Engineer: How does a binder grip a mostly helical surface where greasy side chains lie among charged and polar ones? The target is a YlbF family regulator from an Oscillospiraceae bacterium.

Its sequence is: MNNMENILKKAHELGELLAESTELAEFQEMETAFFSDEDAQAAVAEYEKKSAELSKEMHSTAMTAEKLESFRQKMNENMAELTKNATAKAYLEAKSKFNRIITQVNEIIGYHIRGEEAGGCSGNCSGCSGCH

The starting nanobody is: QVQLQESGGGLVQAGGSLRLSCATSTHTFGSLVFAWFRQAPGKEREFVAVLIVRDGYTDYANSVKNRFTISRDNAKNTVYLQMNSLKPEDTAVYYCAAFDINTPETGGPSEMNWGQGTQVTVSS

Predicted starting complex, target first:
């Protein structure tokens, strides 16, 4: 098997493992429940709307320590309101759990492609020869 | 919890430059809000700069605007503060702070996490 054929074989094996994972199954189940639940959809839409309003507020006046803490608190309240809807909460949790797996897979691939151990340090790292 | 490690402080003459670094070990760098604060002896901790990683928004205290630049390197999960045209008034301990906007396991944004601080001393 040439190198390209082996790469594609491994990609298929990875895809099959992901497709069989309990994390994907839970995400798909919660996604189905979410798209059947108008109240959950409205809760997410309101969360996104409020988040956008808070972001605009951040851009509209000069930053202070008090404004930054107020932003953090308001975002926390926005998330708390969203998670009162059990379907929305379950959907977001399952989505986050599966996305973490995908992120980890991509980080492993990226590590090997970039050769981080062989990569140089920017001038910002202590001990540039061992940039960790 | 977001762990923060600062570096780059030191002694520099007025008019000089320093670059501070704030490294973090997290899978959620893209949802972080970073801020730099500083505290001079006998004074309250004051805001210096902010970066919202998600949308790239930055802002600065008026006292450092146009002299300091906050930036990031997503591949290294690191935020920087480039400090140019330093003045004796910039002498302080500089703190990196961060929180995660979106922490599903905790149901909301994380607490504000603080680094240990790095001393910057600007001599005249």
């Amino acid at each position: 098997m040439n190198n390209m054929e082996n790469i594609l074989k491994k990609a298929h094996e990875l895809g099959e493992l992901l497709a069989e994972s309990t994390e994907l199954a839970e995400f798909q189940e919660m996604e189905t429940a979410f798209f059947s639940d108008e109240d959950a959809q409205a809760a997410v839409a309101e969360y996104e709307k409020k988040s956008a309003e808070l972001s605009k507020e951040m851009h509209s006046t000069a930053m202070t320590a008090e404004k930054l803490e107020s932003f953090r608190q308001k975002m926390n309240e926005n998330m708390a309101e969203l998670t009162k809807n059990a379907t929305a909460k379950a959907y977001l949790e399952a989505k986050s759990k599966f996305n973490r797996i995908i992120t980890q897979v991509n980080e492993i691939i990226g590590y090997h492609i970039r050769g981080e151990e062989a990569g140089g340090c920017s001038g910002n790292c202590s001990g540039c020869s061992g940039c960790h | 919890q977001v762990q923060l490690q600062e570096s780059g402080g030191g002694l520099v003459q007025a008019g000089g430059s320093l670059r501070l670094s704030c490294a973090t070990s997290t899978h959620t760098f893209g949802s972080l809000v970073f801020a730099w604060f500083r505290q001079a002896p006998g004074k309250e901790r004051e805001f210096v700069a902010v970066l919202i990683v998600r949308d790239g928004y930055t802002d600065y205290a008026n006292s450092v605007k146009n002299r300091f630049t906050i930036s990031r390197d997503n591949a290294k999960n690191t935020v920087y503060l480039q400090m140019n045209s330093l003045k004796p008034e910039d002498t302080a301990v500089y703190y990196c702070a961060a929180f995660d906007i979106n922490t599903p396991e905790t149901g909301g944004p994380s607490e504000m996490n603080w680094g240990q601080g790095t001393q910057v001393t600007v001599s005249s």

Analyst: It has to cover nonpolar surface while leaving polar groups a partner or access to water. Every structure and binding outcome here is computed from modeled complexes, not measured. Numbering runs sequentially along each chain, without an antibody scheme, and mutations are always in the binder.

Engineer: In CDR2, Tyr57 hydrogen-bonds to the target's Met58 backbone and rests on its His59. In CDR3, Phe99 lies against target Leu68, Phe71 and Arg72. True or false: Y57N+F99Q would favor binding.

Analyst: False; predicted binding is far worse than at the start. No reliable pose emerges. Losing two aromatic rings probably removes important packing, though their shares can't be separated.

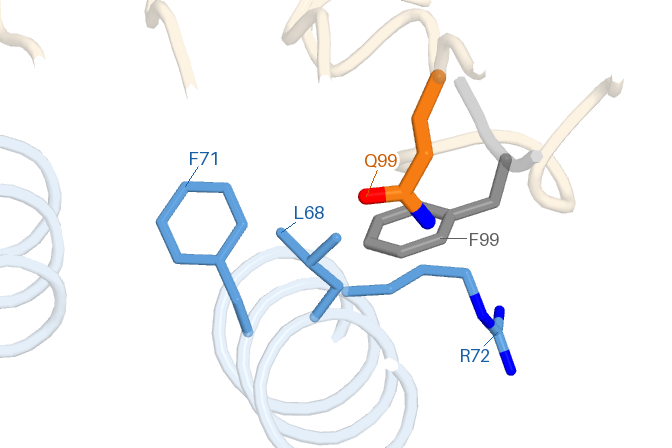
F99Q beside target Leu68, Phe71 and Arg72, with the old side chain gray, the new one orange and target residues blue. Here and below, any dashes link polar atoms that lie close in one sampled model; some don't hold up in repeat predictions, and the text doesn't count them.

Engineer: Asp55 in CDR2 grazes target His59, and Glu111 in CDR3 grazes target Arg72. If D55L+E111R were built, would it beat the start?

Analyst: Probably not; they're predicted to be even. Leu55 only brushes target Ser55, and Arg111 target Arg72, so both seem too peripheral to matter much.

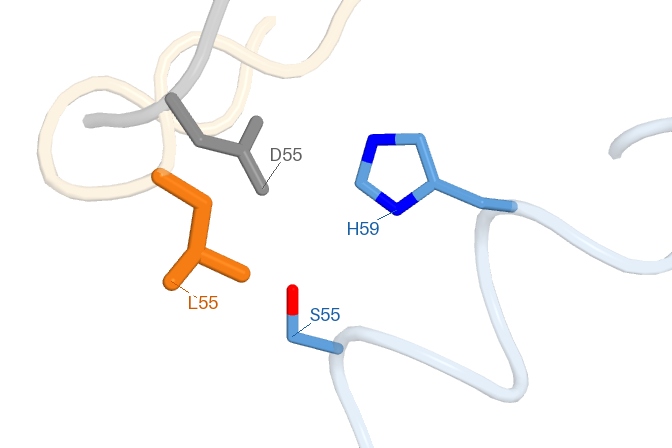
D55L with target Ser55 and His59.

Engineer: In CDR3, Gly108 just reaches target Met79, and Pro109 rests on target Asn76. If I introduce G108N+P109V, does binding go down?

Analyst: No, it holds steady in the prediction. Asn108 skims target Asn76 and Met79, Val109 meets target Met75 and Asn76, and binder Glu111 gains a salt bridge to target Arg72. The contacts don't explain why this brings no benefit.

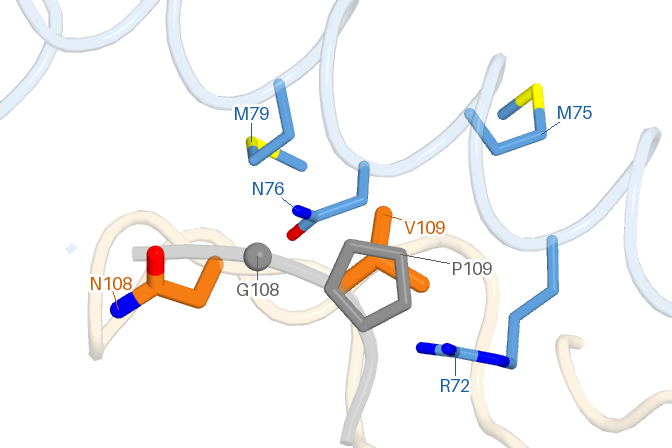
G108N+P109V with target Arg72, Met75, Asn76 and Met79.

Engineer: In CDR2, Ile52 contacts target Met58, while Asp59 lies against target Met63 and hydrogen-bonds to its backbone. Is I52L+D59V a gain or a loss?

Analyst: A predicted loss, with no dependable pose to inspect. Valine's side chain cannot make that hydrogen bond, which may contribute.

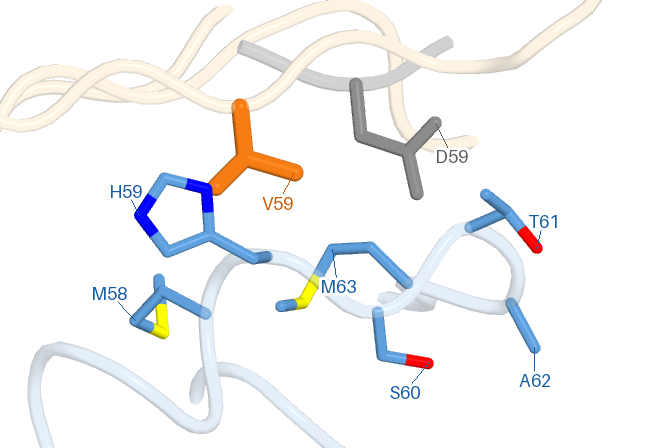
D59V with the target stretch from Met58 to Met63.

Engineer: Gly30 in CDR1 and Thr103 in CDR3 have no lasting target contact. Would binding be better or worse after G30S+T103G?

Analyst: Better, by prediction, so both carry forward in the best design so far. Neither new residue holds onto the target, but the pose shifts and binder Ile101 now meets target Met75. The effect looks indirect, perhaps through loop shape, and neither mutation can take sole credit.

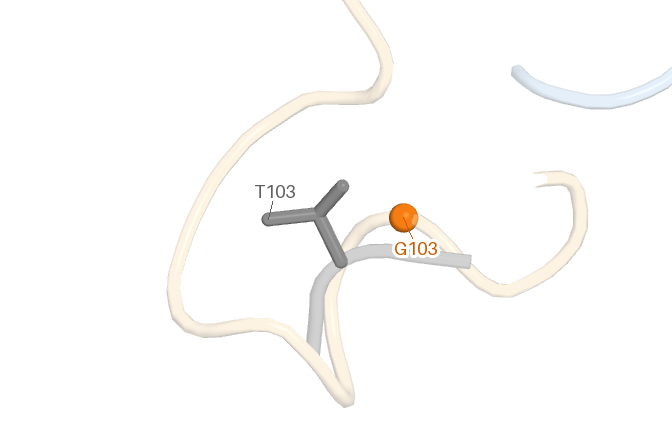
T103G, with no target residue near enough to draw.

Engineer: Binder Tyr57 still holds target Met58 and His59, and Phe99 covers target Leu68, Phe71 and Arg72. True or false: Y57T+F99D would improve on the best design so far.

Analyst: False; computed binding falls sharply, and the pose is uncertain. A carboxylate probably suits that largely nonpolar patch poorly, and both rings are gone again.

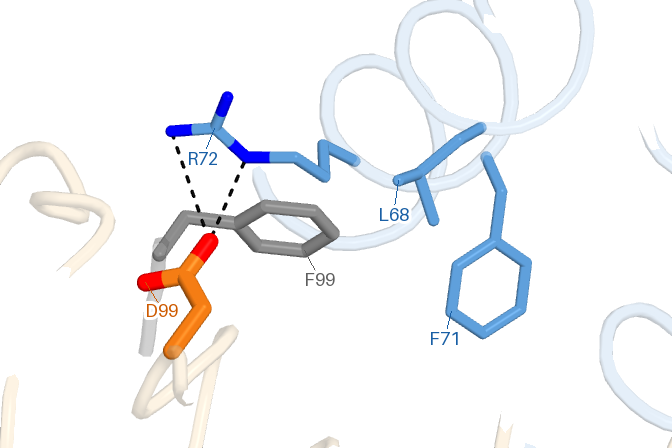
F99D with target Leu68, Phe71 and Arg72.

Engineer: Binder Asp59 bonds to target Met63, Ile101 touches target Met75, and the Ser110 backbone bonds to target Arg72 and Asn76. Would D59Y+I101Q+S110L beat the best design so far?

Analyst: Probably not; it's predicted to fall far short. Without a trustworthy pose, I can only suspect that disturbing three contact points together is too much.

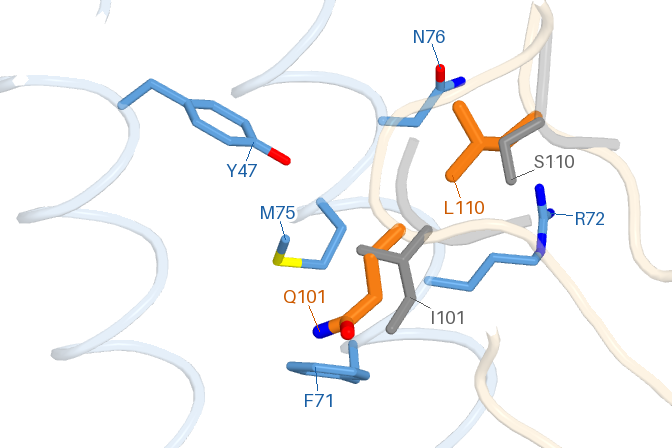
I101Q+S110L with target Tyr47, Phe71, Arg72, Met75 and Asn76.

Engineer: Val50 in CDR2 sits against target Met63, and Phe99 against target Leu68, Phe71 and Arg72. If I introduce V50W+F99W, does binding go down?

Analyst: Yes, predicted binding drops steeply, and the binder finds no convincing placement. Tryptophan keeps the nonpolar character, so excess bulk is a plausible cause.

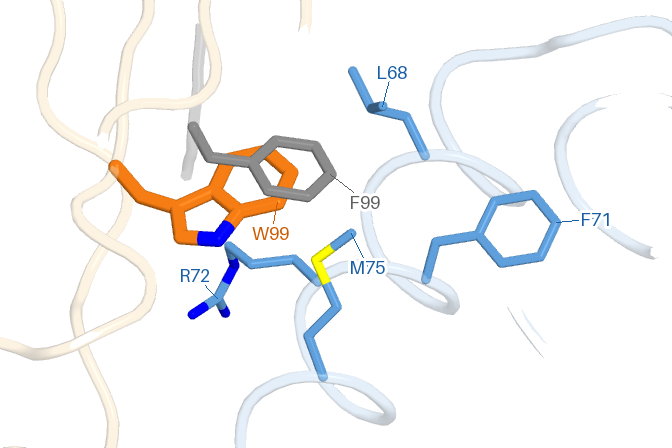
F99W with target Leu68, Phe71 and Arg72.

Engineer: Binder Asp55 now hydrogen-bonds to target His59, Tyr57 engages target Met58 and His59, and Pro104 in CDR3 has no steady partner. Is D55T+Y57E+P104G a gain or a loss?

Analyst: Seemingly a loss, as modeled. In a shifted pose, Glu57 touches and bonds to target His59, but Thr55 and Gly104 hold nothing. Glutamate may be a poor substitute for the ring's broad surface, although it isn't changed alone.

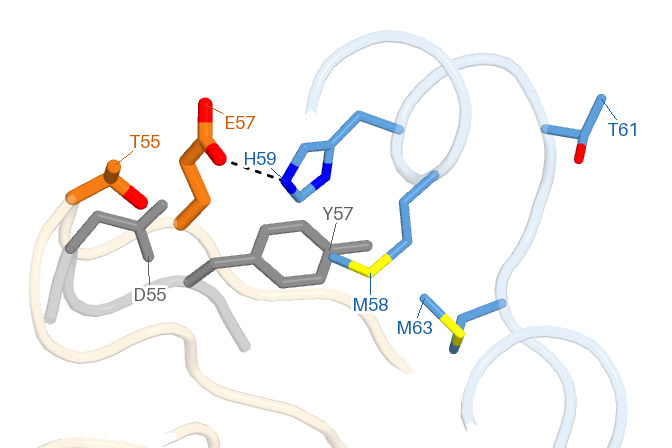
D55T+Y57E with target Met58, His59, Thr61 and Met63.

Engineer: Take binder Val50 on target Met63, Phe99 on its usual patch, and the unengaged Pro104. Would binding be better or worse after V50F+F99W+P104F?

Analyst: Far worse, the prediction says. Phe50 reaches target Met58 and Met63, Trp99 keeps the old partners, and Phe104 meets target Met79, Leu82, Leu92 and Glu93. Those contacts don't explain the loss; the larger rings may force the shifted pose into a poorer fit.

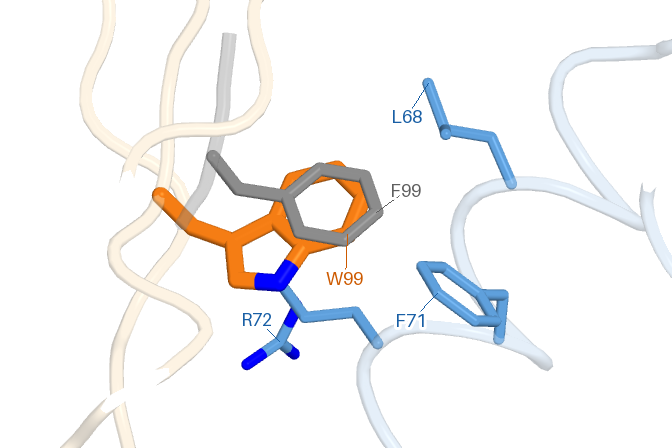
F99W against target Leu68, Phe71 and Arg72.

Engineer: True or false: D59V+P104G, replacing the aspartate bonded to target Met63 and that same free proline, would favor binding.

Analyst: False; it's expected to disfavor binding. Val59 hardly reaches target Met63, and as the pose moves, binder Val50 loses that methionine and framework Phe47 loses target Ala65, which binder Phe37 picks up. Both designs containing D59V fall back, suggesting the backbone hydrogen bond helps seat the binder.

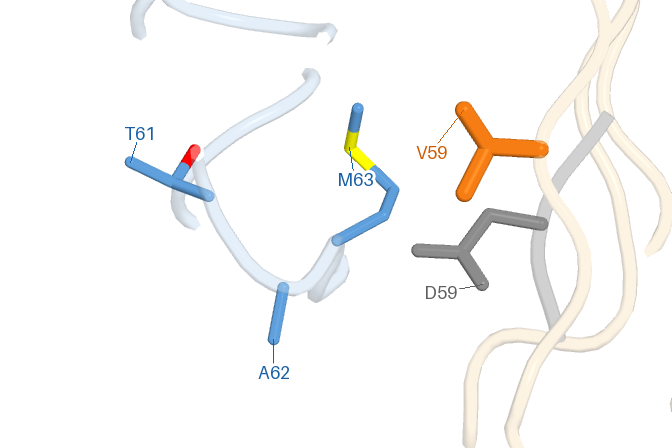
D59V with target Thr61, Ala62 and Met63.

Engineer: Binder Ile52 now only grazes target Met58, and Asn102 in CDR3 hydrogen-bonds to target Tyr47. If I52Q+N102D were built, would it beat the best design so far?

Analyst: Most likely, yes; predicted binding improves, and both mutations stay. Gln52 hydrogen-bonds to target Ser55 and His59, while Asp102 keeps the tyrosine bond. The pose adjusts, bringing CDR1 His27 onto target Ser96, Asn99 and Arg100, though binder Tyr57 loses its backbone bond. The new polar pairings and wider footprint may outweigh that.

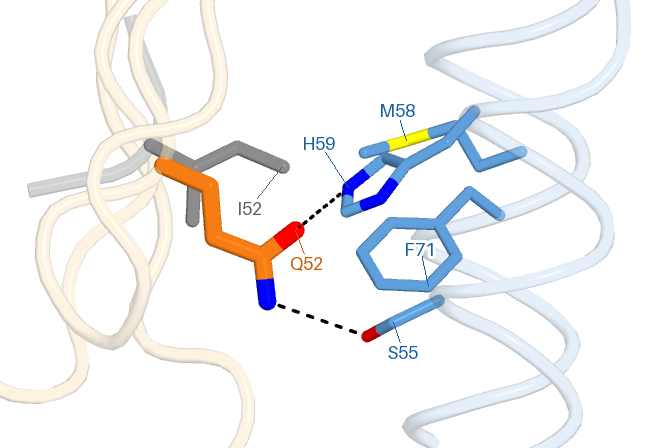
I52Q with target Ser55, Met58, His59 and Phe71.

Engineer: So if I introduce Q52R+D102N, changing those partners of target Ser55, His59 and Tyr47, does binding go down?

Analyst: Yes, it drops a long way in the prediction. The pose is different: Arg52 bonds to the backbone of target Met58 and Thr61 and touches its Met63, while Asn102 moves to target Ser55 and His59. Earlier designs accommodate Asn102, so I suspect the long, charged arginine.

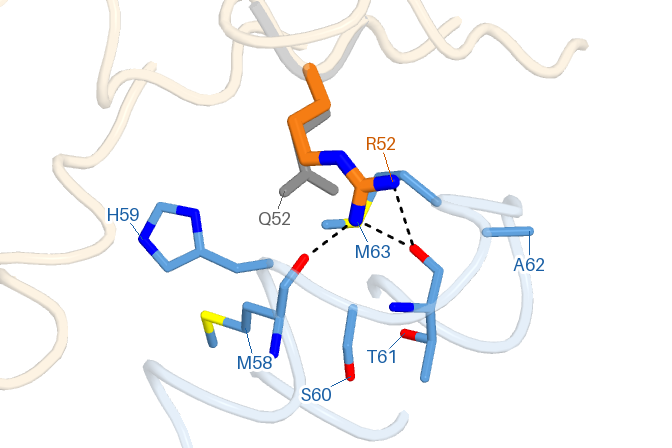
Q52R with target Met58 through Met63, the old binder overlaid on the new pose.

Engineer: Binder Asp59 still bonds to target Met63, and Phe99 covers target Leu68, Phe71 and Arg72. Is D59S+F99L a gain or a loss?

Analyst: A computed loss. Ser59 merely skims target Ala62 and Met63, and Leu99 trades target Leu68 for Met75. The shift also costs binder His27 its contacts. Both replacements may be too short to do the original jobs.

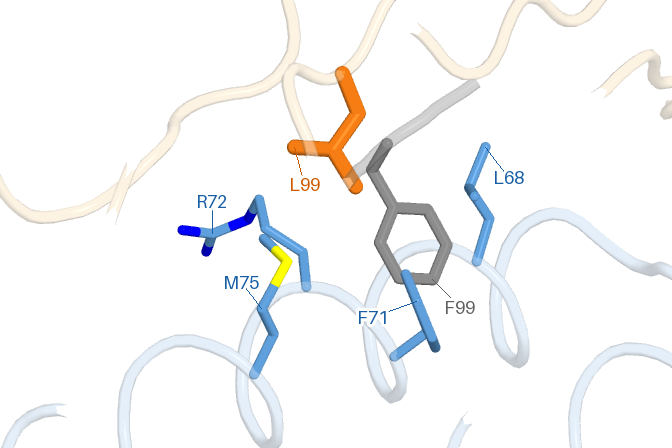
F99L with target Leu68, Phe71, Arg72 and Met75.

Engineer: Binder Gln52 bonds to target Ser55 and His59, and the Ser110 backbone to target Arg72 and Asn76. Better or worse after Q52L+S110E?

Analyst: Neither; predicted binding is similar, so the best design so far stands. Leu52 rests on target Met58, Glu110 keeps the backbone bond to target Arg72, and binder Tyr57 regains its bond to target Met58. The new contacts apparently offset the lost ones.

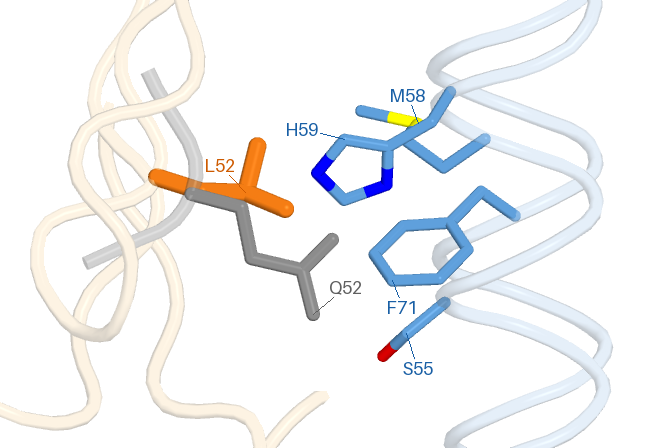
Q52L with target Ser55, Met58, His59 and Phe71.

Engineer: Binder Asp55 now just brushes target His59. Ile101 contacts target Phe71 and Met75, its backbone bonding to target Tyr47, and CDR3 Met112 lies on target Leu68 and Arg72. True or false: D55T+I101E+M112W would favor binding.

Analyst: True, as predicted, and all three carry forward. Thr55 settles against target His59, and Glu101 still meets target Phe71 and Met75, presumably through its methylenes. Trp112 keeps methionine's partners and hydrogen-bonds to target Glu69. A broad ring with a donor plausibly suits that mixed patch, but the pose shifts and no mutation is isolated.

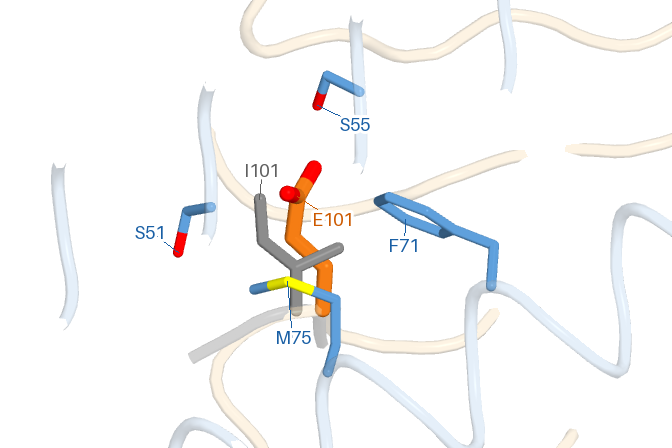
I101E with target Ser51, Ser55, Phe71 and Met75.

Engineer: Binder Tyr57 lies over target Met58 and His59. Glu105 in CDR3 hydrogen-bonds to target Ser96 and forms a salt bridge with target Arg100. Would Y57L+E105R beat the best design so far?

Analyst: Probably not; its modeled binding is far weaker. Leu57 retains only target His59. Arg105 touches target Glu93 and Ser96 but puts positive charge near target Arg100, and binder Ser25 and His27 lose contacts. Repulsion likely contributes, alongside the missing ring.

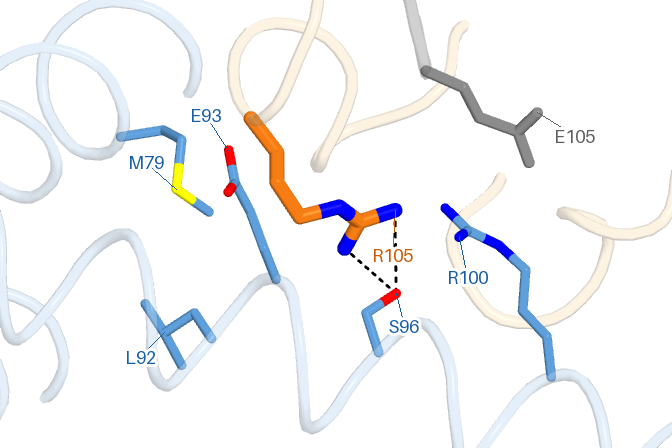
E105R with target Glu93, Ser96 and Arg100, the old binder overlaid on the new pose.

Engineer: Thr28 in CDR1 has no stable contact, Pro109 rests on target Asn76, and Glu111 grazes target Arg72. If I introduce T28I+P109E+E111K, does binding go down?

Analyst: No, it's expected to hold steady, and these aren't kept. Ile28 gains target Arg100, Glu109 nearly lets go of target Asn76, and Lys111 stays marginal. Binder Ser30 replaces Ser25 in bonding to target Glu107, so gains and losses seem to cancel.

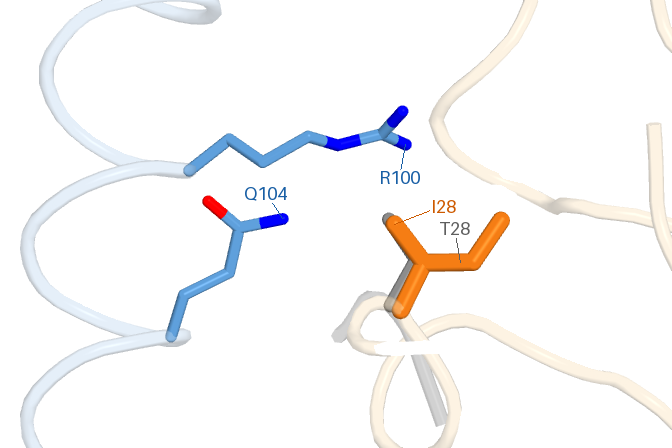
T28I with target Arg100 and Gln104, the old binder overlaid on the new pose.

Engineer: Which design is best overall?

Analyst: G30S+I52Q+D55T+I101E+N102D+T103G+M112W, predicted to bind far better than the start, with a confidently modeled interface.

Its sequence is: QVQLQESGGGLVQAGGSLRLSCATSTHTFSSLVFAWFRQAPGKEREFVAVLQVRTGYTDYANSVKNRFTISRDNAKNTVYLQMNSLKPEDTAVYYCAAFDEDGPETGGPSEWNWGQGTQVTVSS

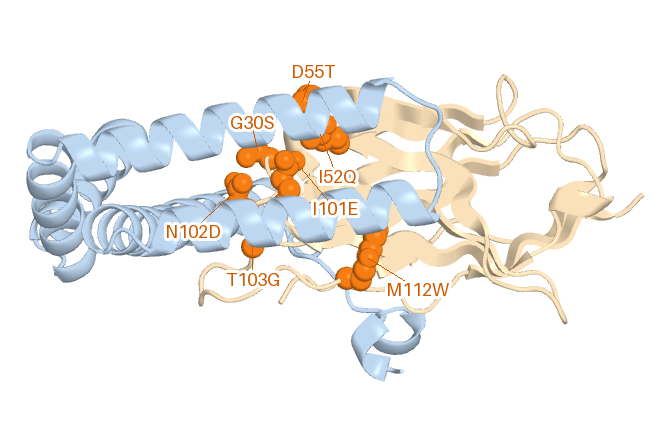
The whole final complex, target pale blue and binder pale orange, with side chains that differ from the start as orange spheres.

Engineer: What does this target want from a binder?

Analyst: The predictions favor nonpolar packing of the right size: binder Phe99 and Trp112 around target Leu68 and Arg72, compact Val50 on target Met63, and Tyr57 over target Met58 and His59.

Around that, they favor well-placed polar groups: binder Asp59 for the target's Met63 backbone, Asp102 for target Tyr47, and Glu105 for target Ser96 and Arg100. Binder Gln52 suits target Ser55 and His59, though a design with leucine there does about as well. Binder positions 109 and 111 look tolerant, and Ser30 with Gly103 appears to help indirectly.

Since the mutations come in groups, individual blame is an inference. Still, the predictions argue against replacing binder Tyr57, Asp59 or Phe99, putting large rings at position 50, or placing arginine at 52 or 105.